The target is the bacterial chemotaxis protein CheW, which couples chemoreceptors to the kinase CheA. The site is an exposed loop and the strand residues beside it, and the binder is an antibody Fv, numbered sequentially along each chain. Nothing here has been measured: structures and outcomes alike are computed predictions.

Target sequence: MSTASLPLPEFVDDEQRQYLTFRVGRDLFGVATRYVREILEFHAITQVPMMPPLVRGVINLRGAVVPIIDLAERFGLGSTELGPRTCIVIVELQDADEAQLMGALVDAVTAVAEIEPRALRQAPAFGSRVPPEYIEDLARVDERFLTLLRMEQVLNVDQIAALAGQRNTPRLSLV

Starting Fv: VH: QVQLLESGAELARPGASVKLSCKASGYTFTGYWMQWVRQRPGQGLEWIGAIDPGNGDTRYSQKFKGKATLTADTSSSTASMQLSSLASEDSAVYYCARLSLDDSYWGQGTSVTVSS VL: DIQMTQSPSSLSASLGGKVTITCKANQDINEYLAWYQHKPGKGPRLLIYYASDLASGISSRFSGSGSGRDYSFSISNLEPEDAATYYCLQSLTWPLTFGGGTKLEIK

Modelled complex:
């Protein structure tokens, strides 16, 4: 199985305030661009039998098996409905000094935003639809609120593997 | 359209308990905290507490810890508040509300009257 | 807990006039302040959120401003329907806290 790679937006190397923004349901989310390796147009993915709904499957990315996590399912917002703008955001995470690739299935990638530190806000008590452990900060961009994610928490490899084990399914492994 | 339908008026004796319910429709119930607010006669609004129906997490005003217990039933999209050890000062109108940053939806209120 | 001090507690004004209500927090609340209108027999109605943003469907006669700990709310060109009790609410942290309310009467 293969998927088409979309070009990454141009990053400004000397600014560490850049975020890739994307939509899950009706809400906007962001991830620091330093984590983003690649954005893939959604095509077919290899389903893994008996996995929880949040694990939509795996892809072969240049020889590596990369698990694809449905962020809507991760946030308790239902399942992502596949559409023409559905994307997979490939991120690189650290696990015991090794880089690991994970895919996040999202409804659409929207932009790269540069966010000044003074625009960052602690999330309001009730205004978040994701667990606080997933939230780095909130920001206001173009009169919309953007939830900035802690991707290591959202795509926690050990936690996702434990959920797969609970369902007596084939072991999820990263290559 | 979002709608919050509260249970009917309650008449209770001191020391009793009542359970108020709030049935939500028109949105994803587990996606938002459900808040509870009361207004005693001639008084301002008081925040009681909130529940996240997605994971069962609860928050309470200190004044209402031990008085109010919040639960949510995702299969019926119903949030509930149990008020225990009722006293005359618990006589009030009780609202459920879905509050978010840029909108709010409120029930019409449930009157609770505590009298001997 | 964050305390909200709202003033005045009551207010009387003439049709077509302007009124201003204030809320002061005992710590910074990062503009997570809303203004609500409450009339007897109905649930409260959101007017202003994030200190200054007008809620959907709300007249621009209502306005809000402020930052940090100090917030103001104004109604211009007063109409008979503006008679109500108004509350600020902070939402930065749990527990959420209302101001004491301001009862507005229109002469």

Initially, VH Trp33 and Leu99 and VL Ser91, Trp94 and Leu96 surround the target's Phe126, while VL Tyr32, Tyr50 and Asp53 meet the region around Arg121, Gln122 and Arg140. Each mutant is made from and compared with the template, the best design so far.

## Mutant 1

What does VL N30Y do in CDR-L1? The mutant is predicted to bind far more weakly. Asn30 only grazes the target's Gln122, and with tyrosine the complex cannot be modelled reliably. The ring may be too bulky for this edge.

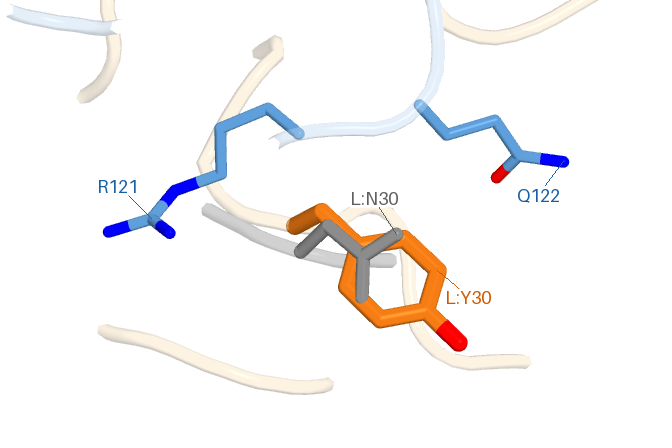
VL N30Y near Arg121 and Gln122, with the old side chain gray, the new one orange and target residues blue. The close-ups each come from a single predicted structure, whose polar contacts are dashed; only those that persist from model to model count as bonds in the text.

## Mutant 2

How does VH L99Y fare in CDR-H3? It ranks lower. Leu99 lies against the target's Phe126, whereas the tyrosine mutant has no dependable binding geometry. A larger, hydroxyl-bearing ring plausibly crowds the pocket.

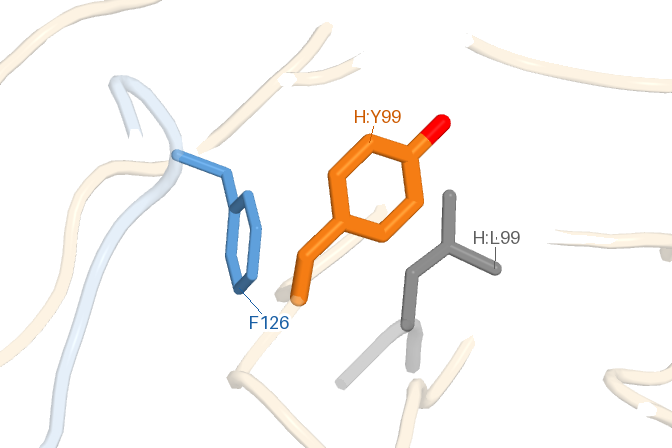
VH L99Y beside the target's Phe126.

## Mutant 3

What follows from VH S100L, one position along? The modelled interface deteriorates. Ser100 brushes the target's Phe126, while leucine rests against Arg129 instead. A greasy side chain may be a poor neighbour for that charged residue.

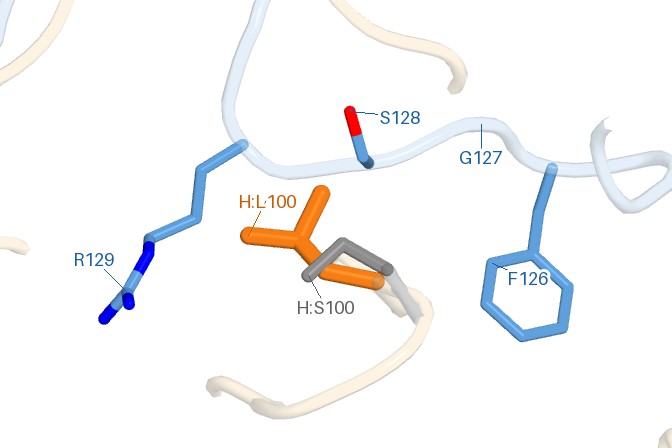
VH S100L with target residues Phe126 to Arg129, the old binder laid onto the new pose.

## Mutant 4

How does CDR-H2 respond to VH G54R? The mutant is predicted to bind more tightly. Gly54 has no lasting target contact, but arginine reaches Pro131, probably extending the interface. VH Thr28 also gains contact with the target's Leu77 and VL Tyr32 with Leu138, although VL Tyr50 loses its hydrogen bond to Arg121. This mutant becomes the template.

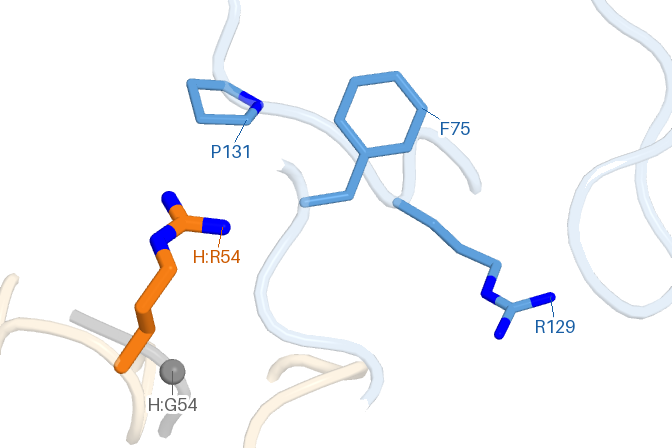
VH G54R with the target's Phe75, Arg129 and Pro131.

## Mutant 5

What happens with VL L96I in CDR-L3? The ranking is essentially unchanged, so the template stays. Both isomers press against the target's Phe126, suggesting that hydrophobic bulk matters more here than branching.

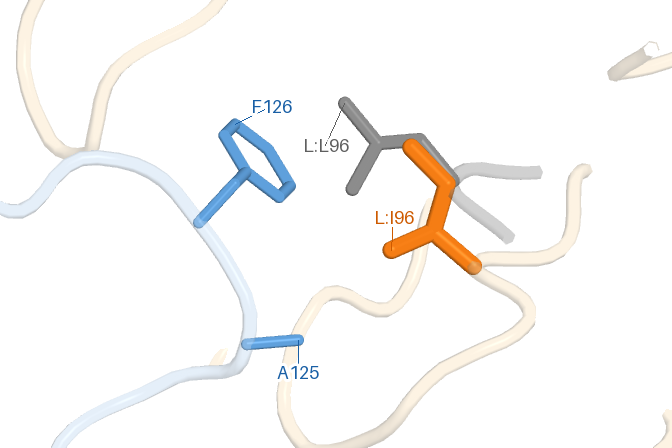
VL L96I beside the target's Ala125 and Phe126.

## Mutant 6

What is the effect of VH S100N/VL D53S? The pair is predicted to destabilize the complex greatly. VH Asn100, like serine, only skims the target loop. In CDR-L2, Ser53 replaces aspartate's salt bridge to the target's Arg140 with a hydrogen bond. Losing the charge pair is a plausible cause, but neither edit is tested alone.

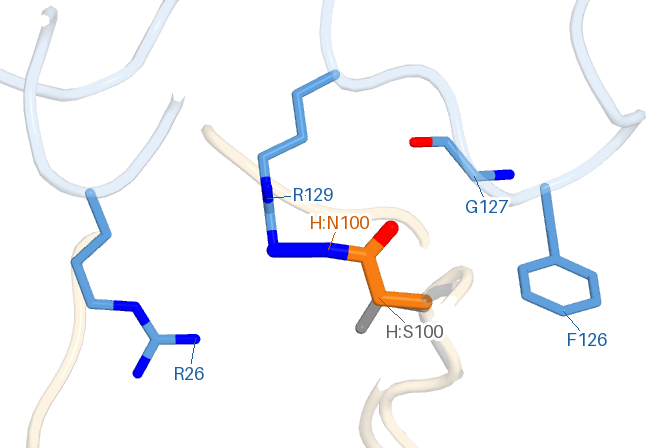
VH S100N with the target's Arg26, Phe126, Gly127 and Arg129.

## Mutant 7

Where does VL N30S rank? About level with the template, which is kept. Serine gives up asparagine's faint contact with the target's Gln122. Taken with the tyrosine result, this suggests that the position contributes little but has limited room.

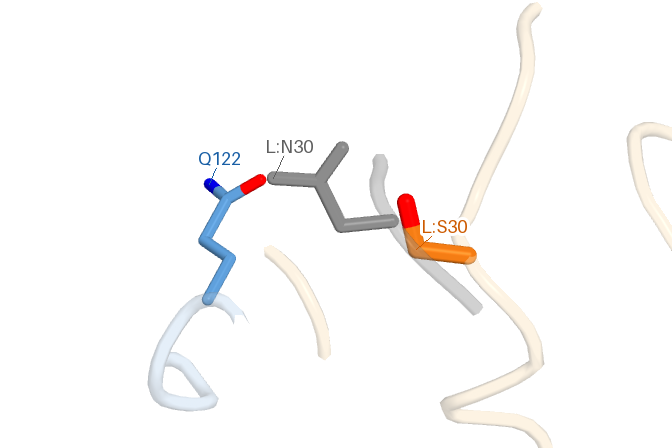
VL N30S near the target's Gln122.

## Mutant 8

How does VH Q35Y/VL S91V compare? It performs much like the template in silico and is not adopted. In CDR-H1, Gln35 hardly reaches the target's Phe126, whereas tyrosine lies against it and hydrogen-bonds to the Gly127 backbone. VL Val91 keeps serine's contact with Phe126, but the backbone hydrogen bond shifts from Ala125 to Phe126. Extra contacts need not bring a net gain.

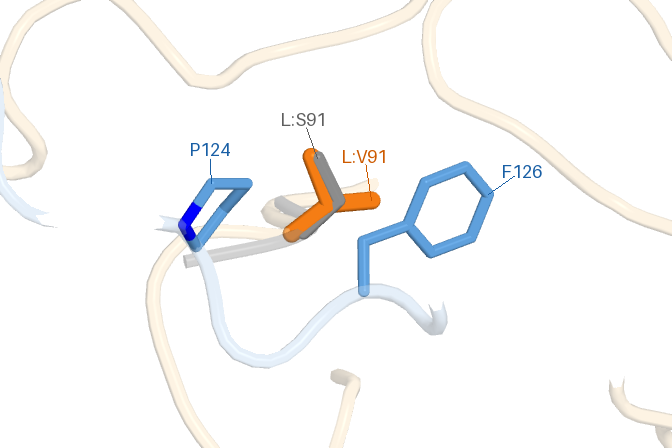
VL S91V with the target's Pro124 and Phe126.

## Mutant 9

What comes of VH R54L/VL Y32N? The mutant outperforms the template in silico, and both edits carry forward. VH Leu54 gives up arginine's contact with the target's Pro131 and just grazes Glu133. In CDR-L1, Asn32 keeps tyrosine's hydrogen bond to the Gln122 backbone but leaves Pro124 and Leu138, which VH Leu101 now covers. The smaller residue may let CDR-H3 settle onto this hydrophobic patch, though this comparison alone cannot separate the edits.

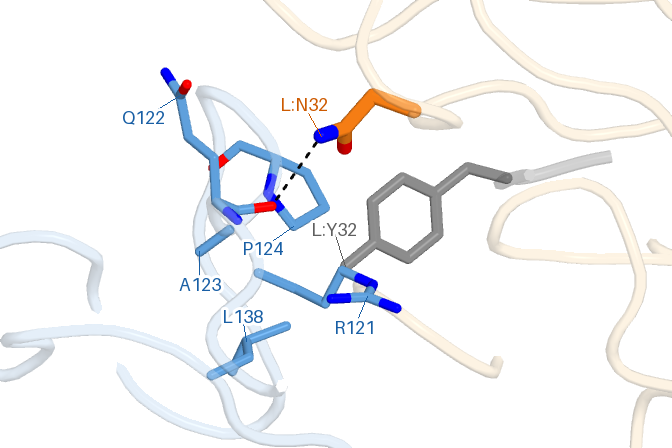
VL Y32N with target residues Arg121 to Pro124 and Leu138.

## Mutant 10

What does VL W94L do in CDR-L3? The mutant is predicted to bind more weakly. Leucine still meets the target's Ala125 and Phe126, but VH Leu99 loses Phe126, and VH Leu101 loses Pro124 and Leu138. Despite new contacts around the target's Gly76, tryptophan's broad ring seems to seat the loop better.

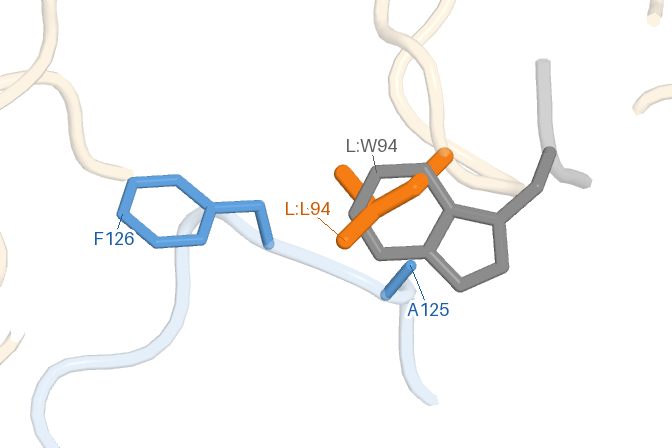
VL W94L beside the target's Ala125 and Phe126.

## Mutant 11

And VL W94R at the same position? The modelled interface deteriorates sharply. Arginine hydrogen-bonds to the target's Ala125 backbone but abandons tryptophan's packing against Ala125 and Phe126. VH Trp33 also loses Phe126, and VH Asp102 its salt bridge to Arg129. A flexible, charged side chain apparently makes a poor wall for this pocket.

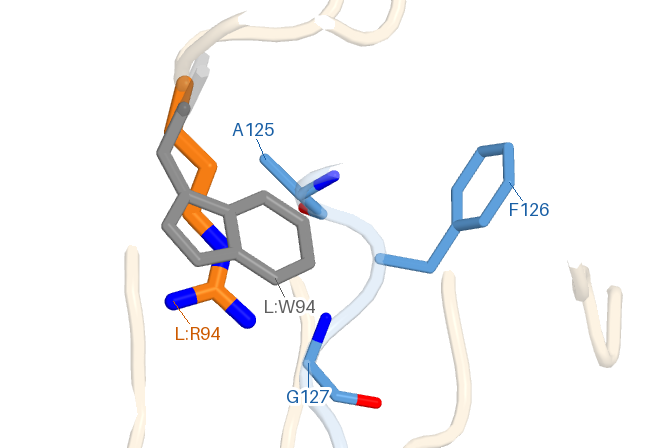
VL W94R with the target's Ala125, Phe126 and Gly127, the old binder laid onto the new pose.

## Mutant 12

How does VH T28S fare in CDR-H1? Its rank hardly moves, and the template stands. Thr28 lightly touches the target's Gly76, and serine hydrogen-bonds to that residue's backbone. VH Tyr32 and Asp103 meanwhile lose contact with Arg129, so gains and losses may cancel.

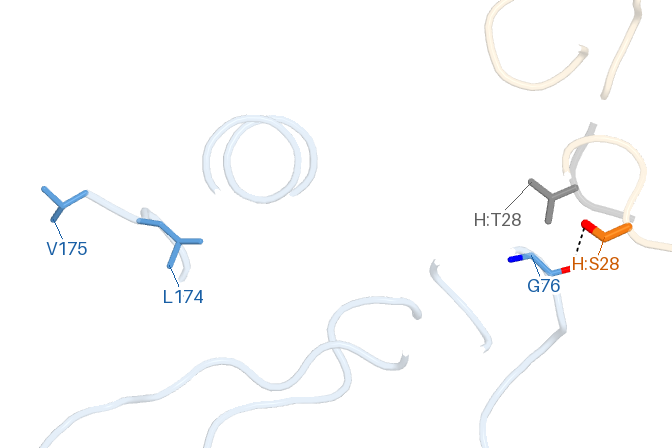
VH T28S with the target's Gly76, Leu174 and Val175.

## Mutant 13

What is the result of VL Y50H in CDR-L2? The mutant ranks far lower. Tyr50 lies against the target's Arg121 and Phe145 and hydrogen-bonds to the Gln122 backbone. Histidine retains only Arg121, probably because its smaller ring cannot span these partners.

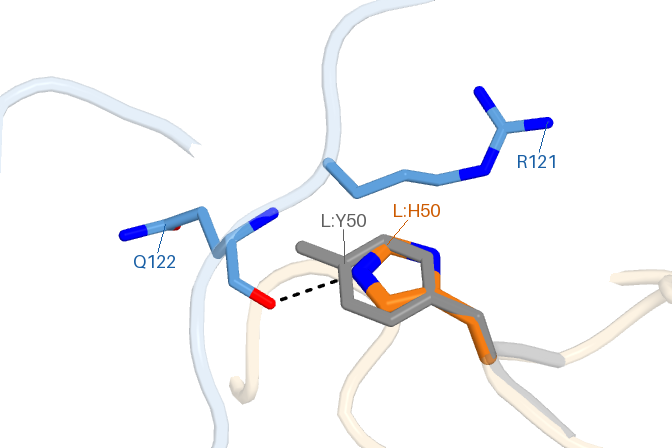
VL Y50H near the target's Arg121 and Gln122, the old binder laid onto the new pose.

## Mutant 14

How does VL Y50K compare? It is predicted to destabilize the complex severely. No trustworthy pose emerges, so the cause must be inferred: lysine lacks tyrosine's ring and would bring positive charge near the target's Arg121 and Arg140.

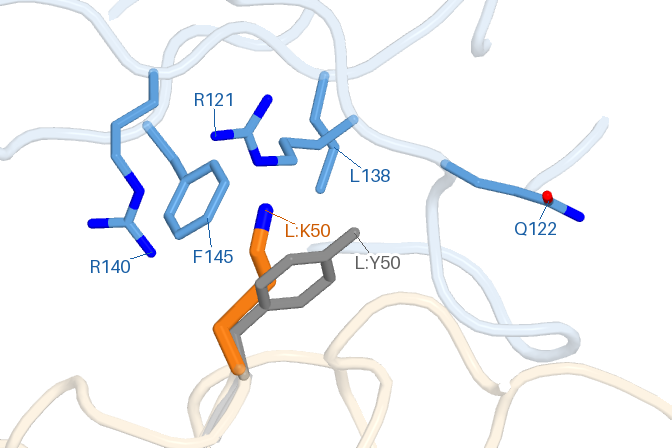
VL Y50K with the target's Arg121, Gln122, Leu138, Arg140 and Phe145, the mutant laid onto the earlier design's pose.

## Mutant 15

What happens with VH T30L in CDR-H1? Predicted binding is about the same, so the template is retained. Neither threonine nor leucine holds a consistent target contact, which likely explains the indifference.

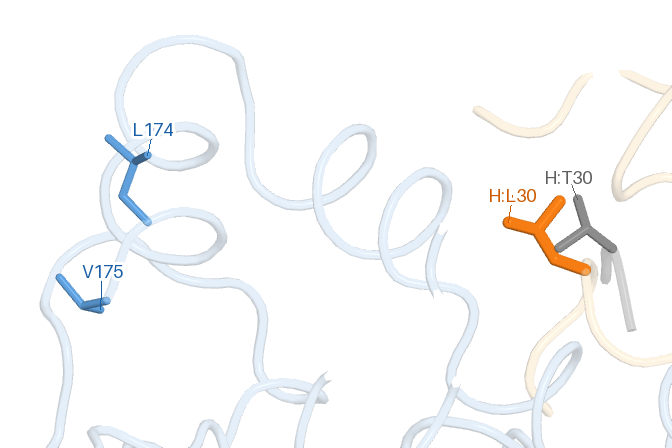
VH T30L with the target's Leu174 and Val175.

## Mutant 16

What does VH Q35R/VL Y50S do? It underperforms by a wide margin in silico, and its placement on the target is uncertain. VH Arg35 would put charge where glutamine borders the target's Phe126, while VL Ser50 removes the ring that meets Arg121 and Phe145. The other VL Tyr50 edits suggest that this loss could suffice, leaving the arginine's share unknown.

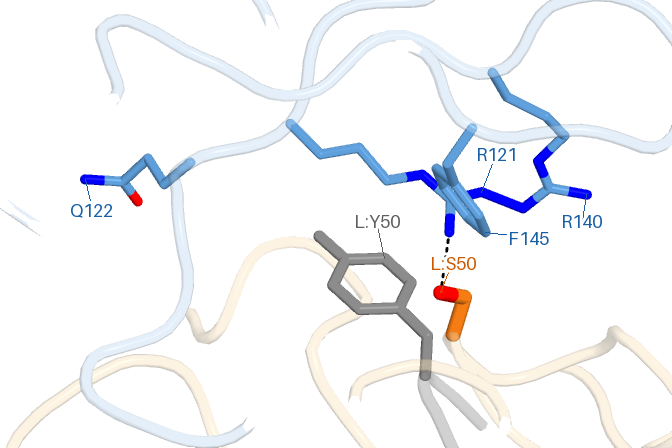
VL Y50S with the target's Arg121, Gln122, Arg140 and Phe145.

## Mutant 17

How does VH L54R fare in CDR-H2? The modelled interface improves, making this the new template. Leucine only skims the target's Glu133, whereas arginine forms a salt bridge with it, perhaps also offsetting repulsion between Glu133 and VH Asp52. This mutant differs from mutant 4 only by VL Y32N and ranks above it by way of mutant 9, so that edit earns credit of its own.

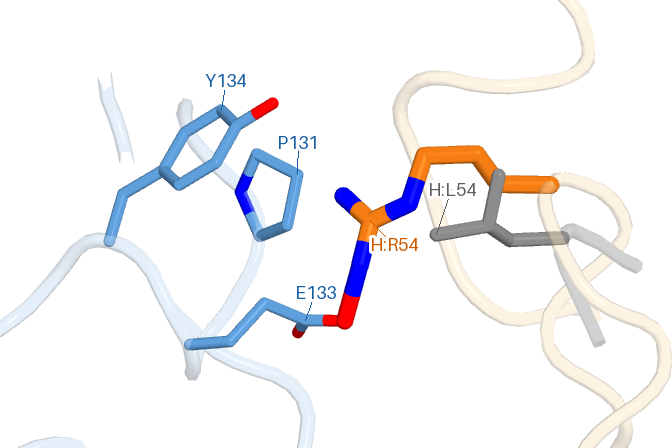
VH L54R with the target's Pro131, Glu133 and Tyr134.

## What CheW wants from a binder

The best design is mutant 17, carrying VH G54R/VL Y32N. It ranks far higher than the start, with a moderately confident predicted interface.

Final Fv: VH: QVQLLESGAELARPGASVKLSCKASGYTFTGYWMQWVRQRPGQGLEWIGAIDPRNGDTRYSQKFKGKATLTADTSSSTASMQLSSLASEDSAVYYCARLSLDDSYWGQGTSVTVSS VL: DIQMTQSPSSLSASLGGKVTITCKANQDINENLAWYQHKPGKGPRLLIYYASDLASGISSRFSGSGSGRDYSFSISNLEPEDAATYYCLQSLTWPLTFGGGTKLEIK

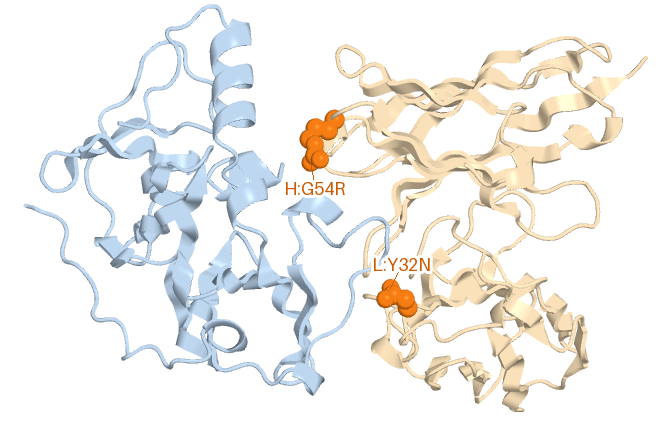
The whole final complex, with the target pale blue, the binder pale orange and side chains that differ from the start as orange spheres.

The predictions favor a hydrophobic pocket around the target's Phe126, lined by VH Trp33 and Leu99 and VL Trp94 and Leu96, with isoleucine also tolerated at VL 96. They favor tyrosine at VL 50, spanning Arg121, Gln122 and Phe145. At VL 32 they prefer asparagine, which keeps the hydrogen bond to Gln122 and seems to leave Pro124 and Leu138 to VH Leu101.

Complementary charges surround this core: VH Arg54 pairs with the target's Glu133, VH Asp102 and Asp103 with Arg129, and VL Asp53 with Arg140. Of these, only the arginine at VH 54 is tested by itself.

The models argue against replacing VL Tyr50 or Trp94 with smaller or positively charged residues, and against adding bulk at VL 30, VH 99 or VH 100. Removing the charge at VL 53 is suspect, while the edits tried at VH 28 and VH 30 make little predicted difference.